Designing a minibinder against a plant GDSL esterase/lipase

The target is a GDSL esterase/lipase from rosids, possibly a single domain of the protein.

Target sequence: MFDIGQNDLAGAFYSKSYYQIVASIPTTLFEFENGIKRLYDEGARNFWIHSTGPLGCLAQNVAKFGTDPSKLDELGCVIGHNQAAKLFNLQFHALTKKLQAQYADSNITHVDIYTIKSNLVANYSRYGFEQPIMACCGYGGPPLTVTAKVCNDSTEYVNWDGIHYTEAANQYLNTAC

Starting design, 65 residues: MDDFFASVTVDLPGNRRFNIIFKRSPDDDDSALEFGVAVFDGDPSNPEYRTFRNLDELLDFIRRL

Structure prediction before any mutation:
Amino acid sequence: MFDIGQNDLAGAFYSKSYYQIVASIPTTLFEFENGIKRLYDEGARNFWIHSTGPLGCLAQNVAKFGTDPSKLDELGCVIGHNQAAKLFNLQFHALTKKLQAQYADSNITHVDIYTIKSNLVANYSRYGFEQPIMACCGYGGPPLTVTAKVCNDSTEYVNWDGIHYTEAANQYLNTAC
Amino acid sequence: MDDFFASVTVDLPGNRRFNIIFKRSPDDDDSALEFGVAVFDGDPSNPEYRTFRNLDELLDFIRRL
Repeated sequence: MFDIGQNDLAGAFYSKSYYQIVASIPTTLFEFENGIKRLYDEGARNFWIHSTGPLGCLAQNVAKFGTDPSKLDELGCVIGHNQAAKLFNLQFHALTKKLQAQYADSNITHVDIYTIKSNLVANYSRYGFEQPIMACCGYGGPPLTVTAKVCNDSTEYVNWDGIHYTEAANQYLNTAC
Repeated sequence: MDDFFASVTVDLPGNRRFNIIFKRSPDDDDSALEFGVAVFDGDPSNPEYRTFRNLDELLDFIRRL
């Protein structure tokens, strides 16, 4: 089981406002659609597509955008960023249905990763985690600084570096799908 | 959503499976996407992450693997 790399992604996510995210949706979906077409032209016929997770619950986004408590929900997640992710996923789901109809000889599976990851955050103690938001290492938590250390027990944390989930959390997500 | 918004696992010819990350360019007003793929050399704890400015470059890279 492997997750994506963490390098350039950390810098990009914490710089965007709600309005910047929402304004980019139409172009982002258009370019995604073009990408699927290119993969189809290369012979791809089985697609497993993961939507965007609850961006407001990433520890790094909480640290940067959640200093005002009124911007946080009851789980400690940034309301605006989660609303933007939901809006994106709604339009993204409609696109995946269009793509499945357009590429009828393909199998396009859409995984609602937002709901799965949201359940992990909301029920972290049931799954043996101690910290649903606070990062194990790297970016995350107040103040917004890089903390370059590896935690001794990453199994207690959902977030690894403020952007990516720990190996333990990713193993849960892989089995829950 | 800013620069990472979706991942797509695909089967490509030759019985090869890849996870491709669709993301936006960081700190860029350009609406262009970037494309990432994790490459493993037999050590699952040490992946090499590669990012490309277009999907054709990514596809050329994985064809050479």

All structures and binding effects here are computational estimates, and none has been tested in the laboratory.

The binder's first strand pairs through backbone hydrogen bonds with the target's edge from N46 to T52. From this strand, F5, A6 and V8 reach a hydrophobic surface that includes target F32, I36, F47, F88 and F92. On the second strand, F22 rests against target F32 and G35, and R24 hydrogen-bonds to target T28. The binder's helix lays L55 against target G35, R38 and L39, while its D56 and R63 form salt bridges with target R38 and E42, respectively.

Each candidate carries mutations in the binder and is compared with the baseline, the best design so far.

1. D2L with A38S is predicted to be neutral. Binder D2 only grazes target F13 and Y14, and the leucine finds no lasting partner. Position 38 makes no stable contact in either form. The binder shifts, but the starting design remains the baseline.

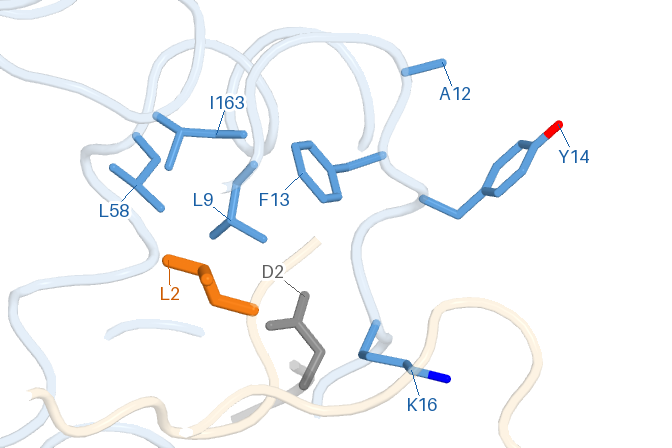
D2L near target F13 and Y14, with the old side chain in gray, the new one in orange and target residues in blue. Each close-up shows one of several predicted models, with close polar atoms joined by dashes; the text goes by what most predictions agree on, which may be fewer bonds.

2. F5D with T9V ranks better and becomes the baseline. V9 keeps the backbone bond to target W48 and adds packing against it, as suits a nonpolar strand residue. D5, however, gives up the phenylalanine's contacts with target T28, F32 and F88 and its backbone bond to target T52. The binder resettles, bringing F4 against target L55. The contacts do not readily explain why so much loss is tolerated.

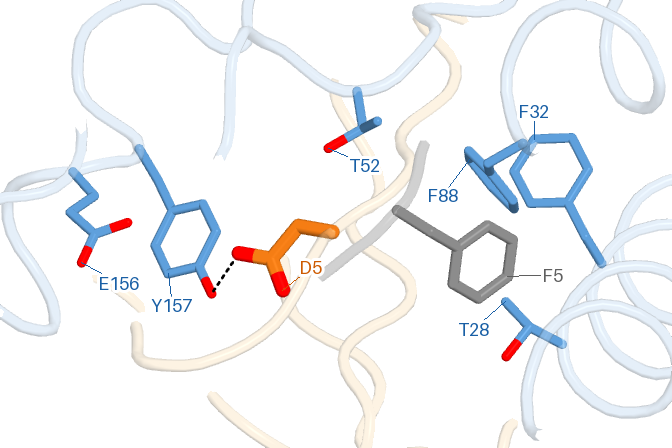
F5D with target T28, F32, T52 and F88.

3. D5E with L55V is predicted to be strongly deleterious, and the baseline stands. The model cannot place this binder reliably. Binder L55 lies against target G35 and R38 in the baseline, and a shorter valine may not reach them, though the longer acid at position 5 could also be responsible.

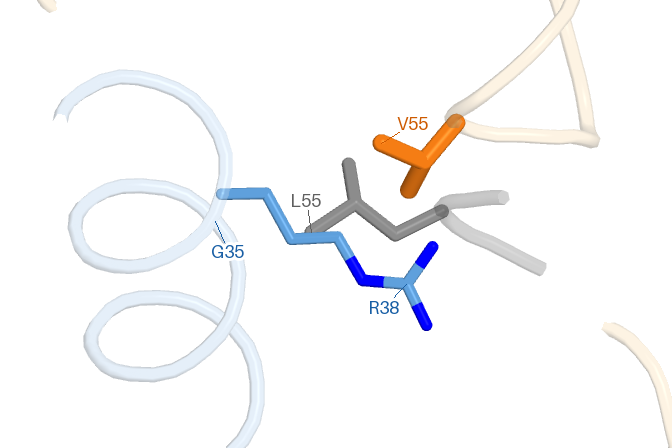
L55V with target G35 and R38.

4. V8L, R17D and N19Y together rank far worse and are dropped. No dependable complex emerges. In the baseline, V8 fits among target F32, I36, F47 and I49, R17 leans on target W48, and N19 has no regular partner. Leucine might crowd the first site, or aspartate lose the second.

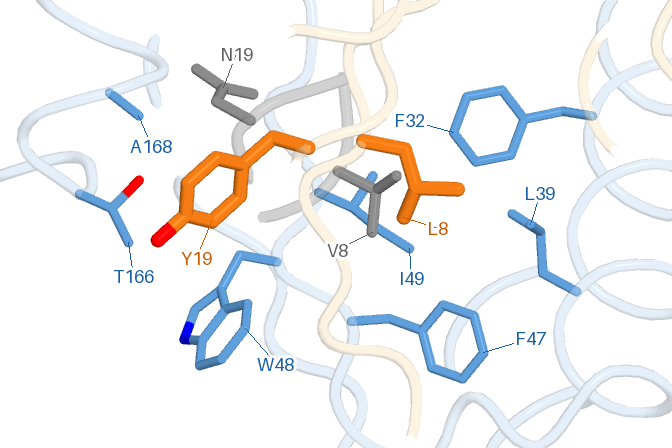
V8L and N19Y with target F32, F47, W48, I49 and T166.

5. D3Q with D11N underperforms badly in silico and is discarded. Again the placement is uncertain. Baseline D3 only brushes target L55, while D11 pairs with the backbone of target N46 and touches target W48. Both mutations remove a negative charge, but the contacts offer no clear explanation.

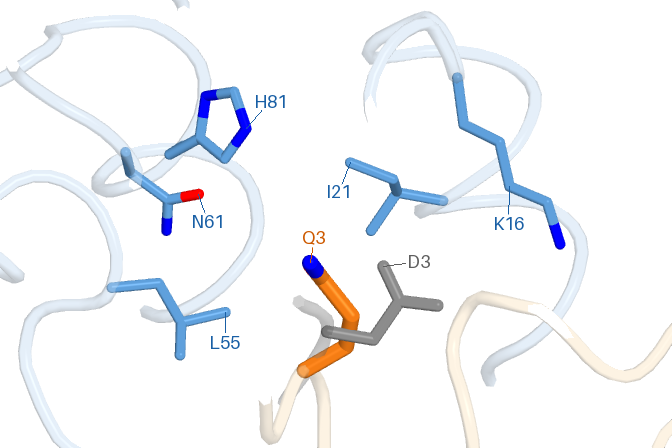
D3Q with target K16, I21, L55 and H81.

6. I21Y with K23W ranks about level, leaving the baseline unchanged. Neither second-strand position holds a consistent target contact before or after, so the added aromatic surface apparently goes unused.

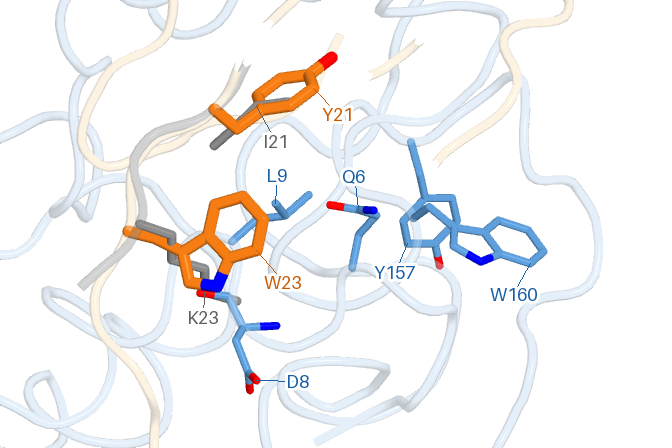
K23W and I21Y with target Q6, D8, L9, Y157 and W160.

7. L12F with R24D is expected to hurt and is not kept. F12 extends the leucine's contacts with target E42 and A44 to L39 and G43. D24 forms a salt bridge with target K16 but loses the arginine's hydrogen bonds to target S24, T27 and T28. Binder V10 and P13 also lose packing. One reading is that the short acid leaves the target helix poorly covered.

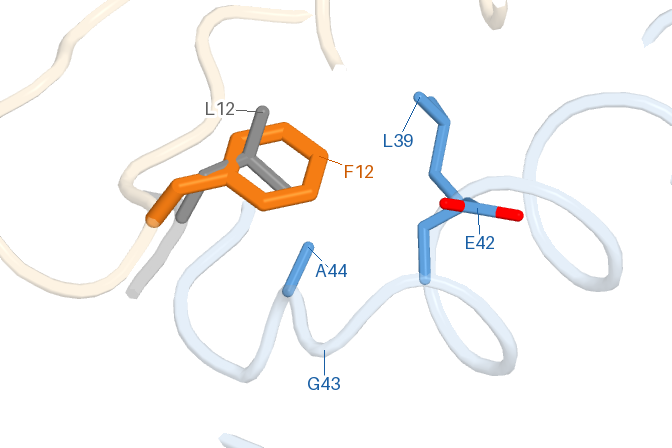
L12F with target L39, E42, G43 and A44.

8. D2I, L12F and R24W together outperform the baseline in silico and replace it. I2 reaches target I21 and H81, where aspartate had no partner, and F12 covers target E42, G43 and A44. W24 lies across target T28, E31 and F32 and hydrogen-bonds to E31, combining a broad ring with a polar donor. Since L12F also appears in candidate 7, the difference between the two points to positions 2 and 24, without separating them.

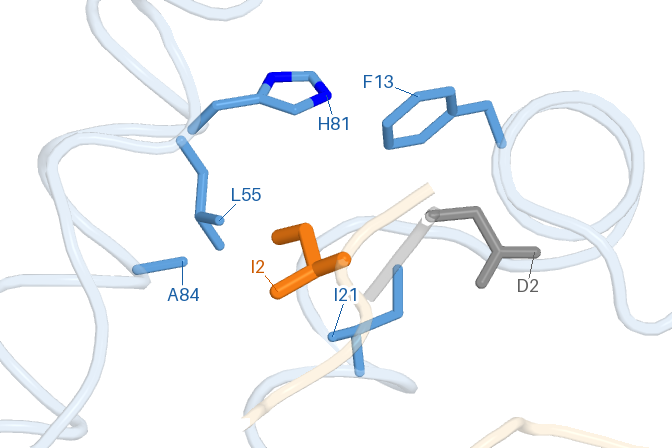
D2I with target I21 and H81, the old binder laid onto the new pose.

9. M1K, A6F and S7D rank worse as a set, so the baseline holds. K1 loses the methionine's faint contact with the target. F6 still touches target F32 but trades target F92 for T28 and F88, and D7 loses the backbone bond to target H50. A bulky ring may push the paired strands out of position.

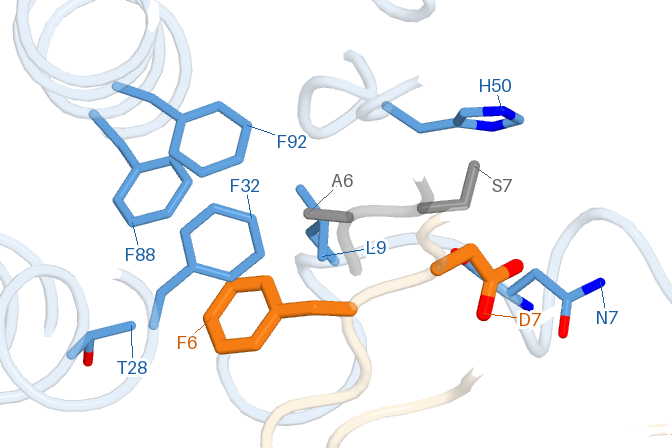
A6F and S7D with target T28, F32, H50, F88 and F92.

10. V10I with R63N is predicted to be deleterious and is set aside. I10 adds target L39 and A44 to its contact with F47, but neighboring V9 and D11 come away from target W48. N63 escapes the like charge of target R38 yet forfeits the salt bridge to target E42. Strand crowding or the lost charge pair could each outweigh the extra packing.

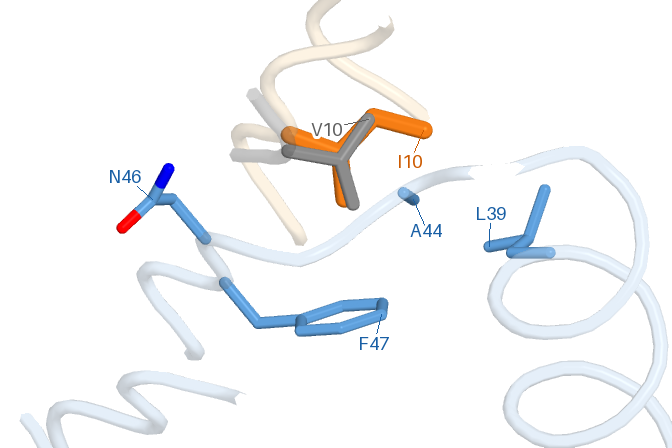
V10I with target L39, A44 and F47.

11. F22Q with L33F underperforms in silico and is not adopted. Polar Q22 leaves the patch at target F32 and G35, and F33 loses the leucine's contact with target E31. A new salt bridge from binder D5 to target K117 apparently does not compensate for uncovering this helix.

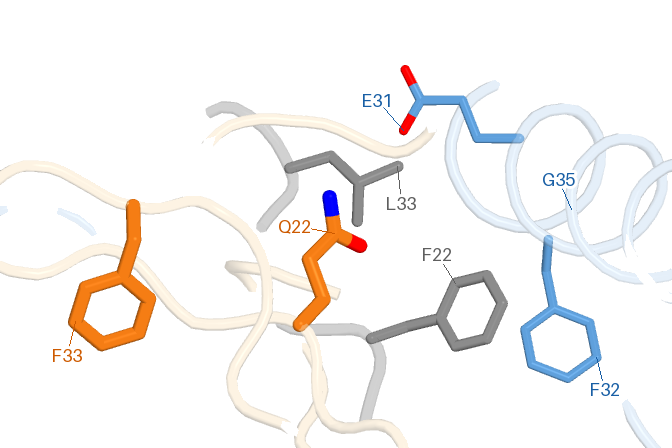
F22Q and L33F with target E31, F32 and G35.

12. M1Y, S7D and L55R are expected to hurt severely, and the baseline stays. Y1 gains packing on target L58 and I163, and this time D7 retains the backbone bond to target H50. R55 forms a salt bridge with target E31 but leaves target L39, while binder W24 loses its hydrogen bond to E31. Arginine beside target R38 may be unfavorable, as may the acid at position 7; the contacts do not settle it.

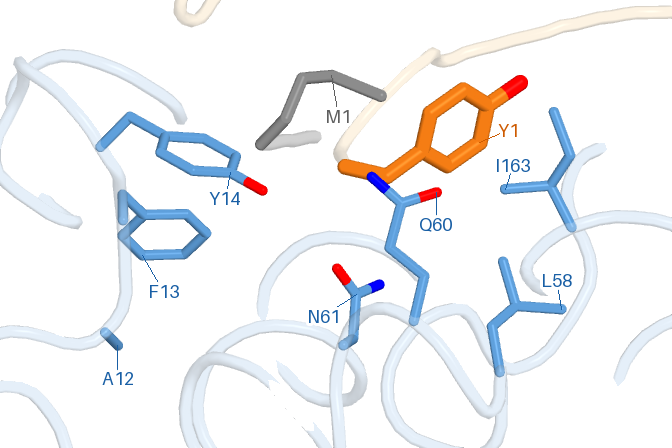
M1Y with target L58, N61 and I163.

13. I2M with D28V makes no clear predicted difference and is not carried forward. M2 keeps target I21 and H81 and adds target L55 and A84, while position 28 remains unengaged. Touching more residues need not improve a design, perhaps here because methionine's flexibility has a cost.

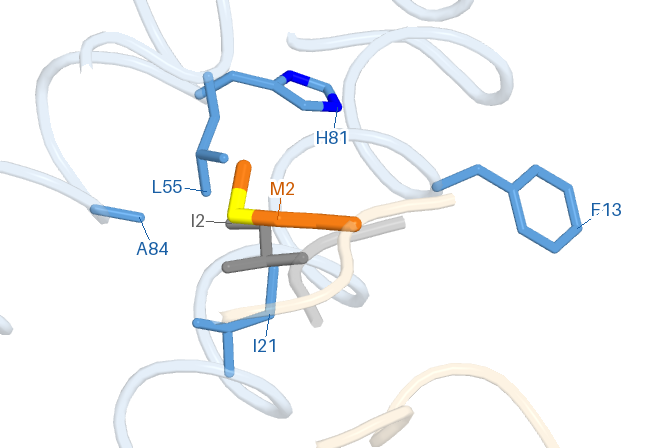
I2M with target I21, L55, H81 and A84.

14. A6G, S31T and L59V rank far below the baseline, which is retained. Without the alanine's methyl group, G6 hardly reaches target F32 and F92, and glycine also tends to destabilize strands. Position 31 stays out of contact. V59 keeps target E42 and adds R38, although valine suits a helix less well than leucine. Lost packing at position 6 is a plausible contributor.

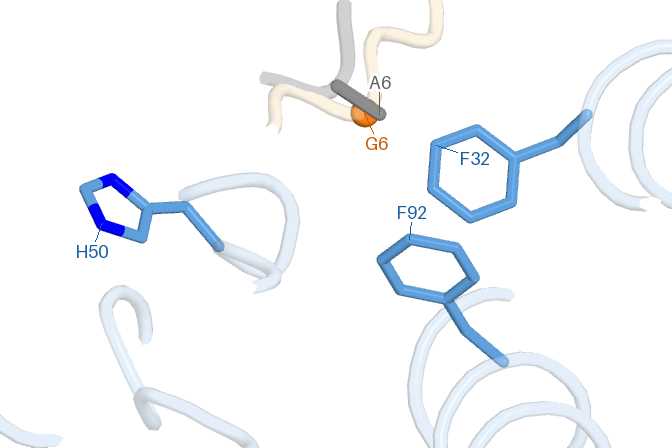
A6G with target F32, H50 and F92.

15. F22L with P44A is predicted to be highly deleterious and is dropped. L22 still meets target F32 but no longer G35, and nearby binder W24 loses its hold on target E31 and F32. Position 44 has no stable contact either way, though it could affect the fold. Together with candidate 11, this suggests that position 22 needs a ring's breadth as well as hydrophobicity.

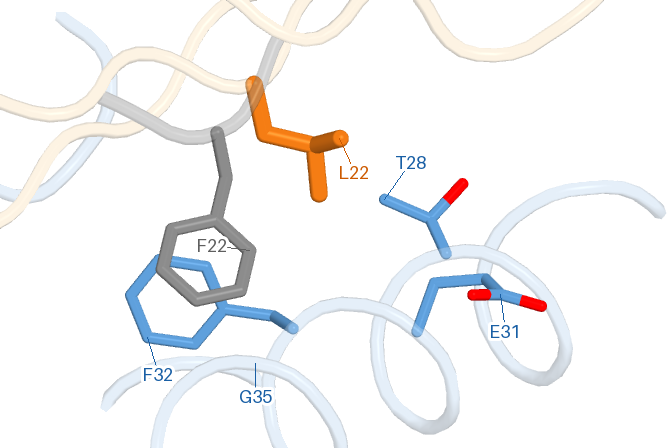
F22L with target E31, F32 and G35.

16. F4Y with P26I is expected to help and gives a new baseline. Y4 keeps the contact with target F88, exchanges target I21 for L55, and hydrogen-bonds to target S24 and T28. Tyrosine suits such a border between nonpolar and polar surface. I26 meets target Q20, where proline had no partner. As the binder adjusts, its D28 forms a salt bridge with target K16 and its D5 a backbone hydrogen bond to target T52.

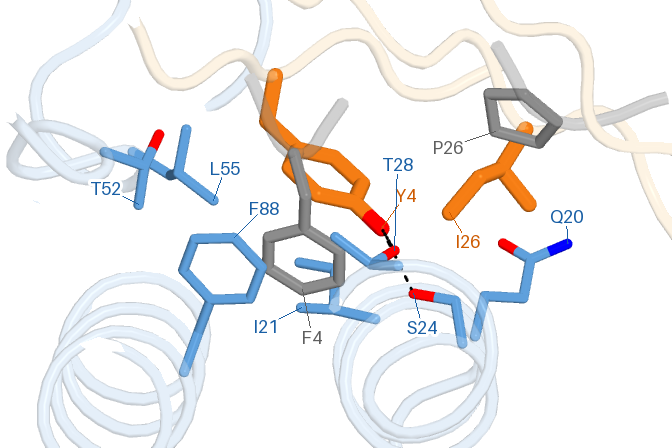
F4Y and P26I with target Q20, S24, T28, L55 and F88.

17. D28G with Y49P ranks worse and is left behind. G28 exchanges the salt bridge with target K16 for a backbone hydrogen bond to target Q20. Unlike in candidate 13, the aspartate now has a partner to lose. P49 gives up only a slight contact with target H164, but proline may disrupt the binder's fourth strand.

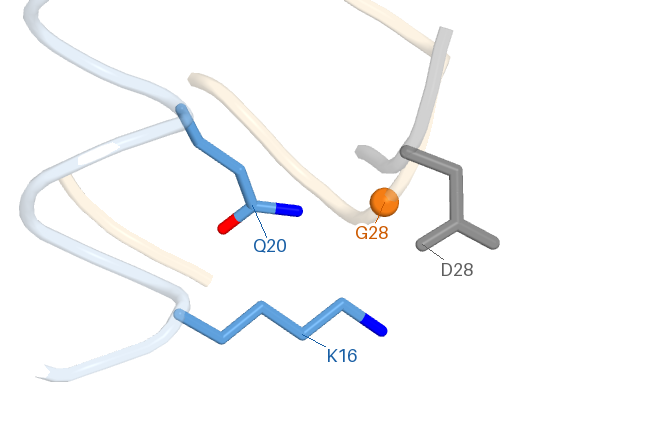
D28G with target K16 and Q20.

18. V10A, N19F and S31I are predicted to be beneficial and are carried forward. A10 keeps the contact with target F47 using less bulk. F19 reaches target D161 and I31 rests on target S24 and T27, both from previously unengaged positions. Binder L55 loses target G35 and L39, but the broader coverage may more than compensate.

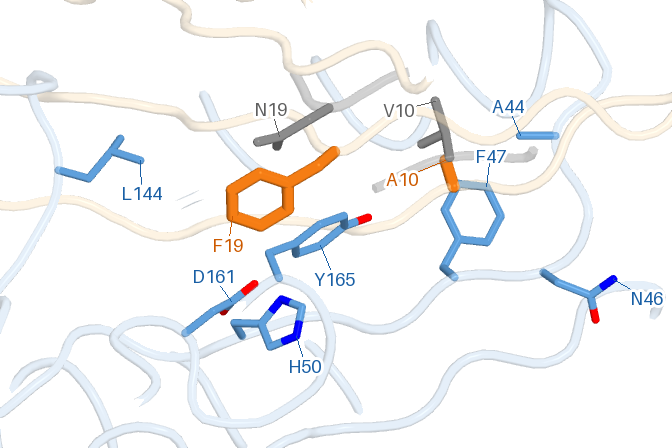
V10A and N19F with target F47 and D161.

Candidate 18 is the best design overall. It ranks far above the start, and its interface is predicted with confidence. It carries D2I, F4Y, F5D, T9V, V10A, L12F, N19F, R24W, P26I and S31I.

Final sequence: MIDYDASVVADFPGNRRFFIIFKWSIDDDDIALEFGVAVFDGDPSNPEYRTFRNLDELLDFIRRL

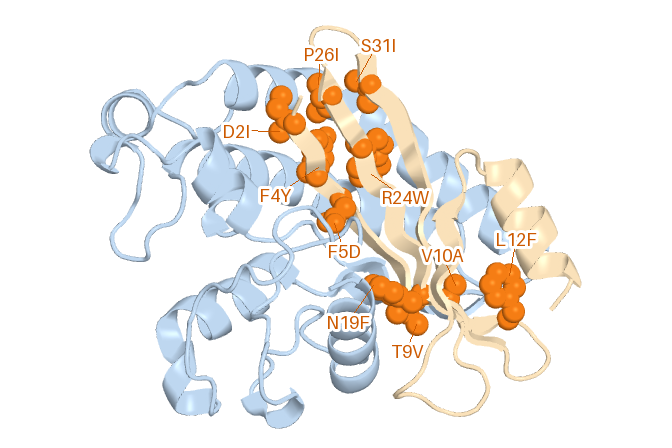
The final complex, with the target in pale blue, the binder in pale orange and side chains that differ from the start as orange spheres.

The predictions favor a binder that pairs its first strand with target R45 to T52 and covers the neighboring helices. Because mutations always came in groups, individual preferences remain inferences. Along that strand, the favored pattern is alanine at 6 against target F32 and F92, serine at 7 beside target H50, valine at 8 and 9, a small residue at 10, and D11 paired with target R45 and N46. Ring systems suit position 4, with a hydroxyl for target S24 and T28, position 22 over target F32 and G35, and position 24, with a donor for target E31. Hydrophobic residues at binder positions 2, 12, 19, 26 and 31 extend the interface, while D28, D56 and R63 complement target K16, R38 and E42, respectively.

The models argue against glycine or a bulky ring at binder position 6, aspartate at 7 or 24, and replacing F22 or L55. They also disfavor giving up established salt bridges, or adding bulk at the expense of contacts along the paired strand.